# Side-chain replacements in a minibinder against a TIGR02646 family protein

The binder covers a surface of the Sedimentisphaera TIGR02646 family protein that is built largely from loops. It offers exposed backbone, serines and asparagines, interspersed with arginines and phenylalanines.

Target sequence: MSPQDFERWKRGSSSANWSDFTKLEEICRNLKNSLSQEQKGNCCYCEKKNDCQNSRDSHVEHLLPRSKYPQKTFAYDNLLLSCNFSDSCGFSKGNTCIPVAPTDPDCEKRFTYTGDGQVIPADPEDSNAEKTIKILGLNSKRLIDNRRSIIRELAKACPDYISSAAENCNEWYKGFYTVIKYVEKKL

Starting sequence of the 67-residue helical minibinder: MKLTAEEAVKKAFEAAENGEGWDDINGILSMIDDKEAKKLKVEAMKEAAEEGLTAFEAVERFKKKLQ

Here is the predicted structure of the unmutated complex.
């Protein structure tokens, strides 16, 4: 839910740009906390755990980019948190638009995994899911290696251990909830 | 607007510390006018992507190449 101090500030600041906003430490901190809570402390795209208050670890991501949609700069439903890795996610997306957004109600169902850690469309004919994977760099070597490591470890584990891994994914695996659920469903 | 490579790196780190997004950092780095510096920037960004580095680490790599 959008923070009240952010909404009040928007009503009084019709000419401010993003750089003006980011200097408002308390309001910006509250915005990041709200977005992080909605995302359970994880990147909106790859699900890796990040620190929403560490600007070297994450940034406020504009789903519709500011360069193309300046009118959406402060729309709360256009704001997410993304990790800062250069091979994926917000950095890879840049100023493009993705056809399958993480905010779409059935987004998660449009994707699945392979046993070796790749992300693929759940339906092989879903060209928009495939496009989204490519734009977001979700099959970068780093991410494939991370997911494969989790899958290999959990494939050997009992169901109770896998359930605990899902409940504690941020502490045990630095996120990657849907990868853990994929392994859980395969068993 | 034109920036020296050193000015662009300084502004890019300031943008990163202020929590500004990729569009701002990339915009700053695109203002570099020097041909050799642009070449080193492309090289640093390519290496960063191949190594899975963060954008902050990519700018650090670029800064190191300028030295």
């Amino acid at each position: 839910m959008s923070p009240q101090d952010f909404e009040r500030w928007k009503r009084g600041s019709s000419s401010a740009n993003w750089s003006d906003f980011t200097k408002l430490e308390e309001i910006c901190r509250n915005l990041k906390n709200s977005l992080s809570q909605e995302q359970k402390g994880n990147c909106c795209y790859c699900e890796k755990k990040n620190d929403c208050q560490n600007s070297r670890d994450s940034h406020v991501e504009h789903l519709l980019p500011r360069s193309k949609y300046p009118q959406k700069t402060f729309a709360y439903d256009n704001l997410l948190l993304s990790c800062n890795f250069s091979d994926s996610c917000g950095f890879s997306k840049g100023n493009t638009c993705i056809p399958v957004a993480p905010t779409d109600p059935d987004c998660e169902k449009r994707f699945t995994y392979t046993g070796d850690g790749q992300v693929i469309p759940a339906d092989p004919e879903d060209s928009n899911a495939e496009k989204t994977i490519k734009i977001l760099g979700l099959n970068s070597k780093r991410l494939i290696d991370n997911r494969r490591s989790i899958i290999r470890e959990l494939a050997k584990a009992c169901p109770d251990y896998i359930s605990s891994a899902a409940e504690n994914c941020n502490e045990w695996y630095k996120g990657f909830y849907t990868v853990i659920k994929y392994v859980e469903k395969k068993l | 607007m034109k920036l020296t490579a050193e000015e662009a790196v300084k502004k890019a780190f300031e943008a990163a510390e202020n929590g500004e997004g990729w569009d701002d950092i990339n915009g700053i780095l695109s203002m570099i006018d020097d041909k050799e510096a642009k070449k080193l920037k492309v090289e640093a960004m390519k290496e960063a992507a191949e190594e899975g580095l963060t954008a902050f680490e990519a700018v650090e790599r670029f800064k190191k190449k300028l030295q």

All structures and binding outcomes described here are computed rather than measured. Each variant is made from, and compared with, the baseline, meaning the best design so far.

(1) Thr54Ile replaces a binder loop residue that rests against target Asn84 and Phe85. It is predicted to make the binder bind better, and it joins the baseline. Isoleucine keeps both contacts and reaches target Arg56, while binder Trp22 meets target His59. The larger nonpolar side chain probably covers this patch more fully.

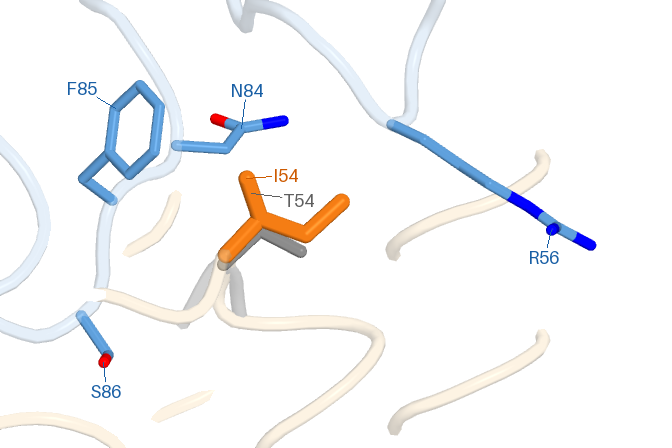
Thr54Ile beside target Arg56, Asn84 and Phe85, with the old side chain gray, the new one orange and target residues blue. Throughout, dashed lines are the polar contacts of just the one model drawn; a bond that most other predictions lack is treated as absent in the text.

(2) Phe56Met alters a residue in the binder's fourth helix that lies against target Arg56. Predicted affinity falls, so phenylalanine stays. Methionine still touches the arginine, which exchanges its salt bridge with binder Glu17 for one with binder Glu60. A flat ring may position this arginine better than a flexible chain does.

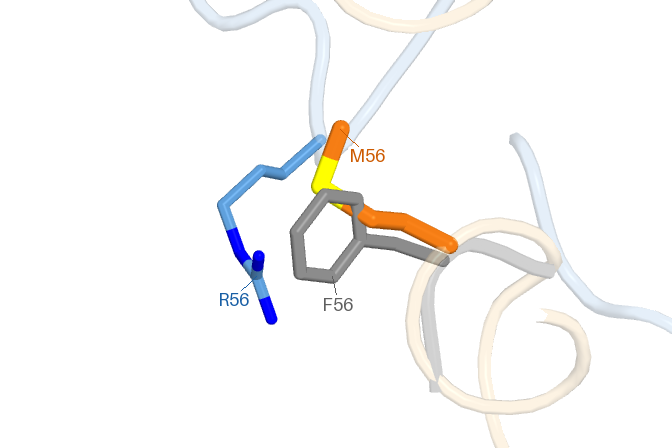
Phe56Met beside target Arg56.

(3) Gly52Lys adds a side chain at a binder loop position that only grazes target Phe85, Asp87 and Arg142. With this replacement, the complex is expected to be far less stable, and glycine is kept. No reliable binding arrangement emerges, so contacts cannot explain the result, although the loop may need glycine's backbone freedom.

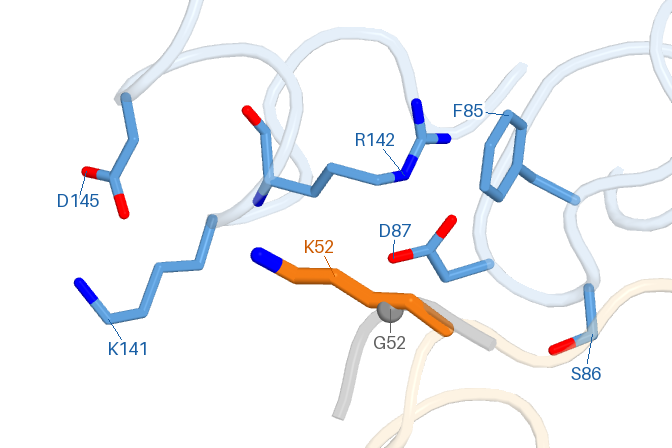
Gly52Lys near target Phe85, Asp87 and Arg142.

(4) Ile54Arg exchanges the binder isoleucine that touches target Arg56, Asn84 and Phe85. Modelled affinity is roughly maintained, and the baseline keeps isoleucine. Arginine holds the latter two contacts and forms a salt bridge with target Asp57, but target Arg56 loses both this packing partner and its bridge to binder Glu17. Gains and losses plausibly cancel.

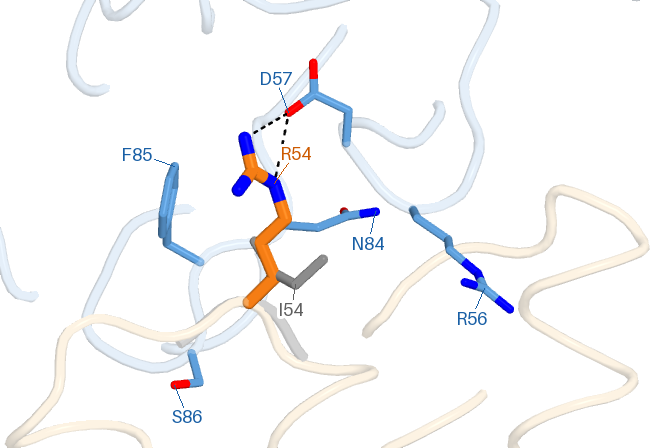
Ile54Arg among target Arg56, Asp57, Asn84 and Phe85.

(5) Asp23Glu lengthens an acidic residue in the binder's second helix that forms a salt bridge with target Arg66. It greatly improves predicted binding and is carried forward with Thr54Ile. Glutamate retains the bridge, lies against target Pro65, Arg66 and Asn95, and hydrogen-bonds to the backbone of target Arg66 and Ser67 and to the serine's side chain. Binder Trp22 shifts from target His59 to Gly94 and Asn95, and binder Glu20 gains a hydrogen bond to target Thr22. The extra methylene apparently brings the same charge within reach of the target loop's hydrogen-bond donors.

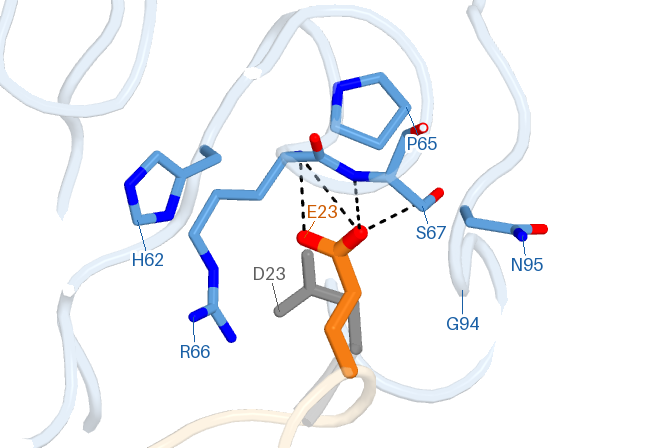
Asp23Glu beside target Pro65, Arg66, Ser67 and Asn95.

(6) Ile25Ala shortens a residue in the binder's second helix that leans on target Phe91. Once it is made, the modelled interaction is severely undermined, and isoleucine stays. Alanine makes no lasting target contact, and binder Glu17 loses its links to target Ser55 and Arg56. Removing nonpolar bulk seems to unsettle the wider interface.

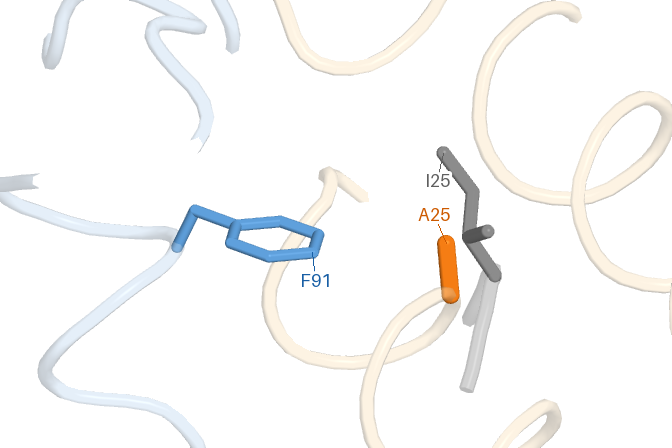
Ile25Ala beside target Phe91.

(7) Ile25Ser substitutes a small polar residue for the same binder isoleucine against target Phe91. The binder is predicted to bind far worse, leaving the baseline unchanged. Serine also lacks a steady contact, and binder Glu17 and Glu20 lose hydrogen bonds to target Ser55 and Thr22, respectively. Both replacements suggest that the ring needs a sizeable hydrophobic partner.

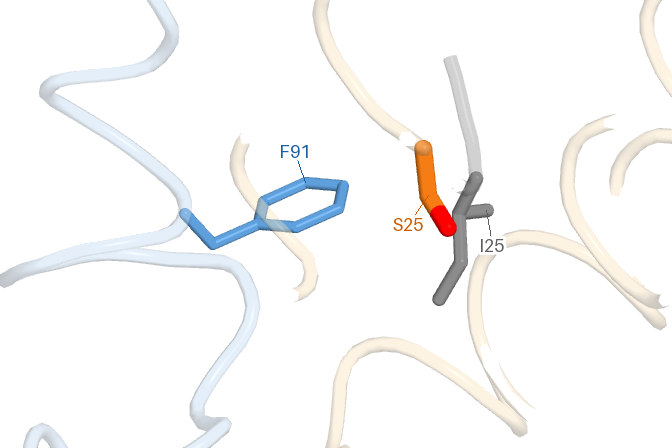
Ile25Ser beside target Phe91.

(8) Ala58Arg enlarges a residue in the binder's fourth helix that scarcely reaches target Ser86. Computed affinity falls steeply, and alanine is retained. The binder cannot be placed with confidence, so any reason is conjecture, but a long charged chain may simply not fit here.

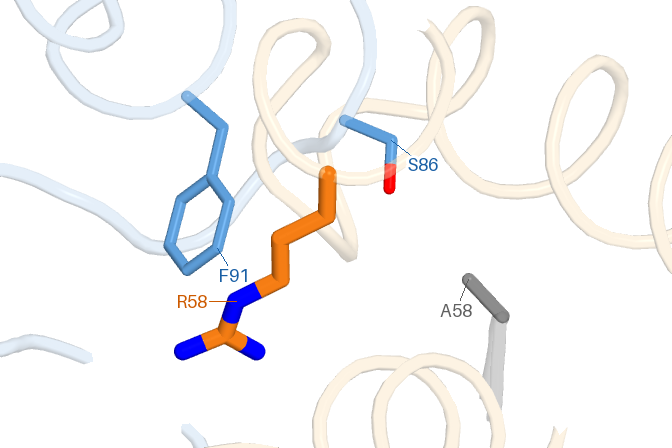
Ala58Arg laid onto the baseline's pose, near target Ser86 and Phe91.

(9) Ala55Leu changes a residue in the binder's fourth helix that touches target Phe91 and shares a backbone hydrogen bond with target Asn84. If the binder acquires it, the complex is predicted to be much less stable, so alanine stays. Leucine keeps both interactions, but binder Ile25 parts from target Phe91, and binder Trp22 from target Asn95. The added bulk probably displaces these neighbours.

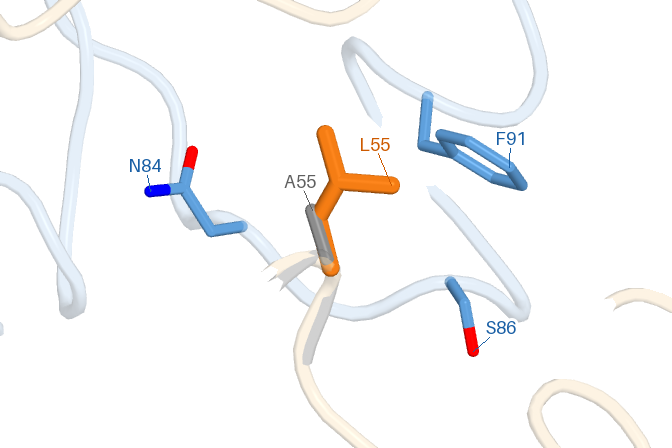
Ala55Leu beside target Asn84, Ser86 and Phe91.

(10) Gly21Leu replaces a binder loop glycine that lightly brushes target His59 and Phe91. The variant's predicted affinity decreases sharply, and it is set aside. Leucine reaches target Trp18, Val60, His62 and Arg66, yet binder Trp22 leaves target Gly94 and Asn95, and binder Glu20 loses its bond to target Thr22. The new packing appears to cost the flanking residues their fit.

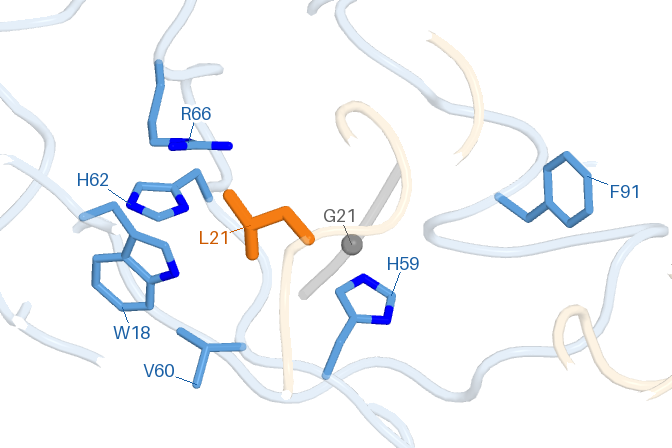
Gly21Leu among target Trp18, Val60, His62 and Arg66.

(11) Ala55Pro returns to the binder alanine that contacts target Phe91 and the backbone of target Asn84. It greatly weakens predicted binding and is not adopted. There is no dependable pose from which to read contacts. Proline lacks an amide hydrogen, however, and so may be unable to make the backbone bond.

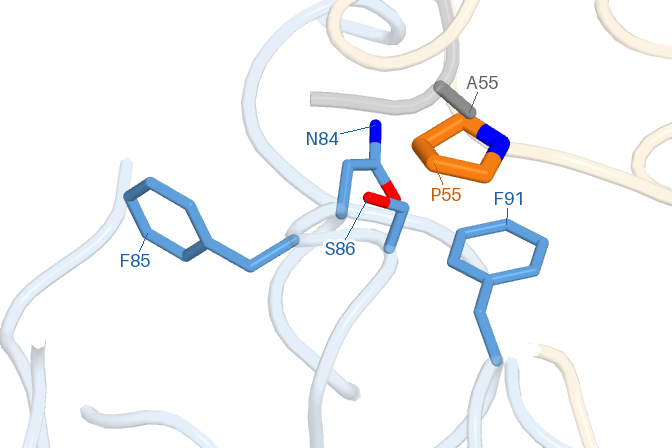
Ala55Pro near target Asn84, Phe85, Ser86 and Phe91.

(12) Asp24Leu removes a charge in the binder's second helix that pairs with target Arg66. With leucine in place, the computed interaction is strongly undermined, and aspartate stays. Leucine hardly meets the arginine, which pairs with binder Glu20 instead, while binder Trp22 and Ile25 lose packing contacts. The original salt bridge likely helps to seat the whole helix.

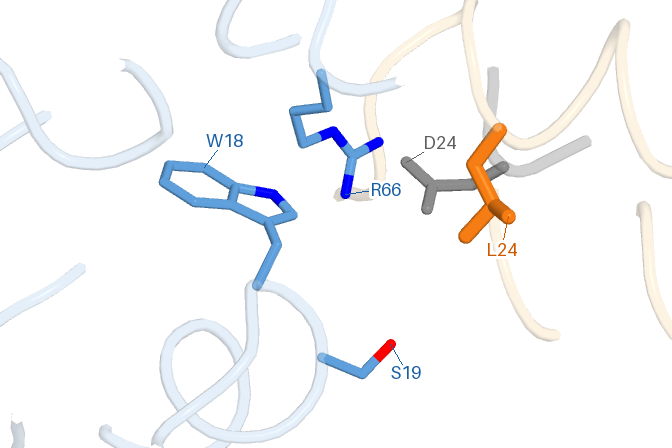
Asp24Leu near target Trp18, Ser19 and Arg66.

(13) Gly52Asp puts an acid at the binder glycine that skims target Phe85, Asp87 and Arg142. It is expected to make the binder bind far worse, and the baseline stands. Aspartate rests on target Arg142 without a salt bridge, and binder Glu17 loses its hold on target Ser55 and Arg56. Since both charges fare poorly here, the constraint is probably space or loop shape.

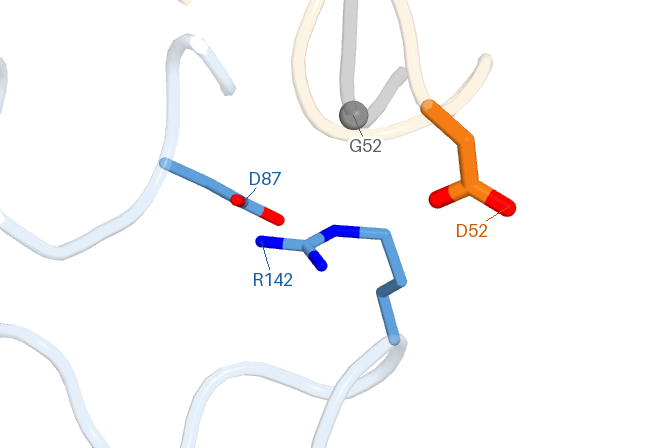
Gly52Asp beside target Asp87 and Arg142.

(14) Phe56Met again replaces the binder ring lying against target Arg56, now in a baseline carrying Glu23. Predicted affinity falls far below the baseline's, and phenylalanine is kept. Methionine preserves the contact, but binder Glu17 once more loses its bridge to the arginine, supporting the inference that the ring helps to organise this pair.

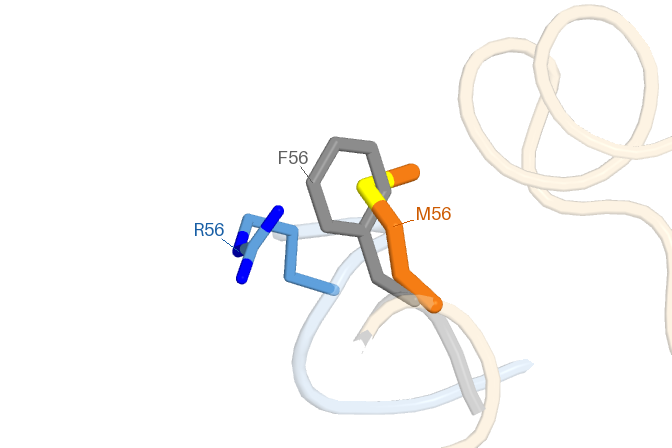
Phe56Met beside target Arg56.

(15) Ala16Ile enlarges a residue in the binder's first helix that, in the current baseline, makes only marginal contact with target Ser55 and Arg56. With this replacement, the complex is predicted to be more stable, and the variant becomes the baseline. Isoleucine makes a backbone hydrogen bond to target Ser55 and lies along Arg56, while binder Glu20 settles against target Ser19. The branched chain probably fills space beside the arginine.

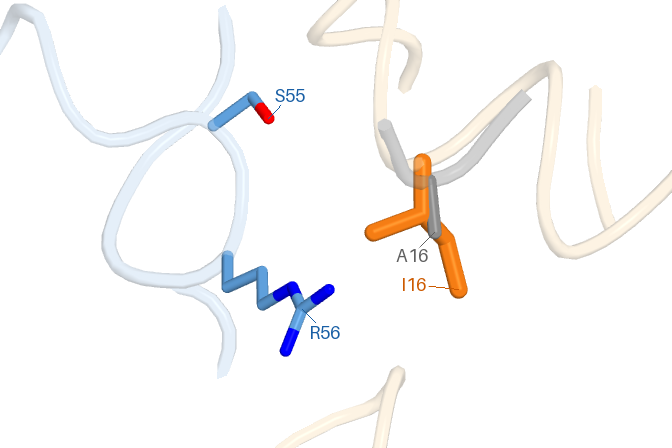
Ala16Ile beside target Ser55 and Arg56.

(16) Ile16Gln places a polar chain at the binder position that now engages target Ser55 and Arg56. Modelled affinity decreases greatly, so isoleucine remains. Glutamine keeps the backbone bond but loses the arginine contact, and binder Ile25 and Ala49 separate from target Phe91 and Ser86, respectively. Isoleucine's advantage therefore seems to lie in nonpolar packing.

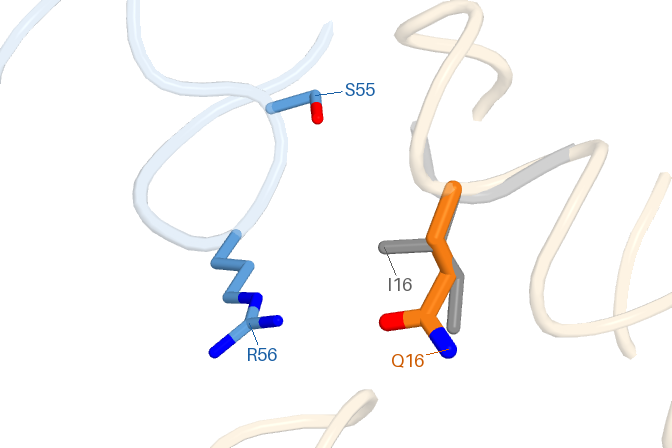
Ile16Gln beside target Ser55 and Arg56.

The best design overall is Ala16Ile/Asp23Glu/Thr54Ile. Its interface is modelled with confidence, and it is predicted to bind far better than the starting design.

Final sequence: MKLTAEEAVKKAFEAIENGEGWEDINGILSMIDDKEAKKLKVEAMKEAAEEGLIAFEAVERFKKKLQ

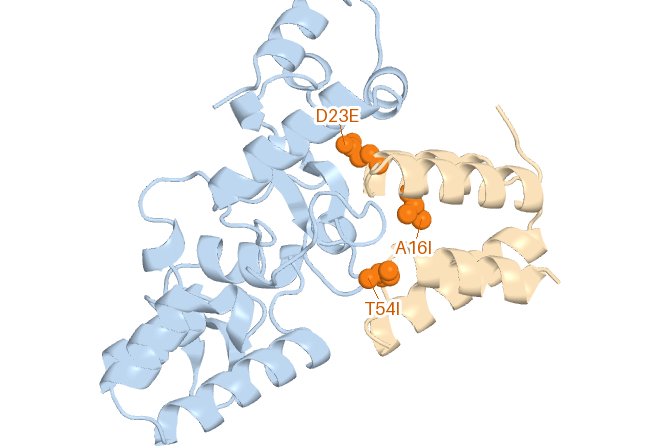
The final complex, with the target pale blue, the binder pale orange and the side chains of Ala16Ile/Asp23Glu/Thr54Ile as orange spheres.

The predictions favor a binder that treats two target arginines differently. Target Arg56 is best surrounded by nonpolar side chains, the binder's branched Ile16 and Ile54 and aromatic Phe56, with binder Glu17 supplying the countercharge. Target Arg66 suits a pair of acids, binder Asp24 and Glu23, the latter long enough to reach the target loop's backbone. Target Phe91 calls for hydrophobic cover from binder Trp22, Ile25 and a small Ala55. Backbone hydrogen bonds from binder Leu53 and Ala55 to target Ser86 and Asn84, and bonds from binder Glu20 to target Ser19 and Thr22, complete the interface.

On the binder, the predictions disfavor replacing Gly21 or Gly52, enlarging Ala55 or Ala58, shrinking Ile25, and introducing proline at 55, glutamine at 16, leucine at 24 or methionine at 56. Added bulk is favored where it extends the interface while leaving the main existing contacts in place.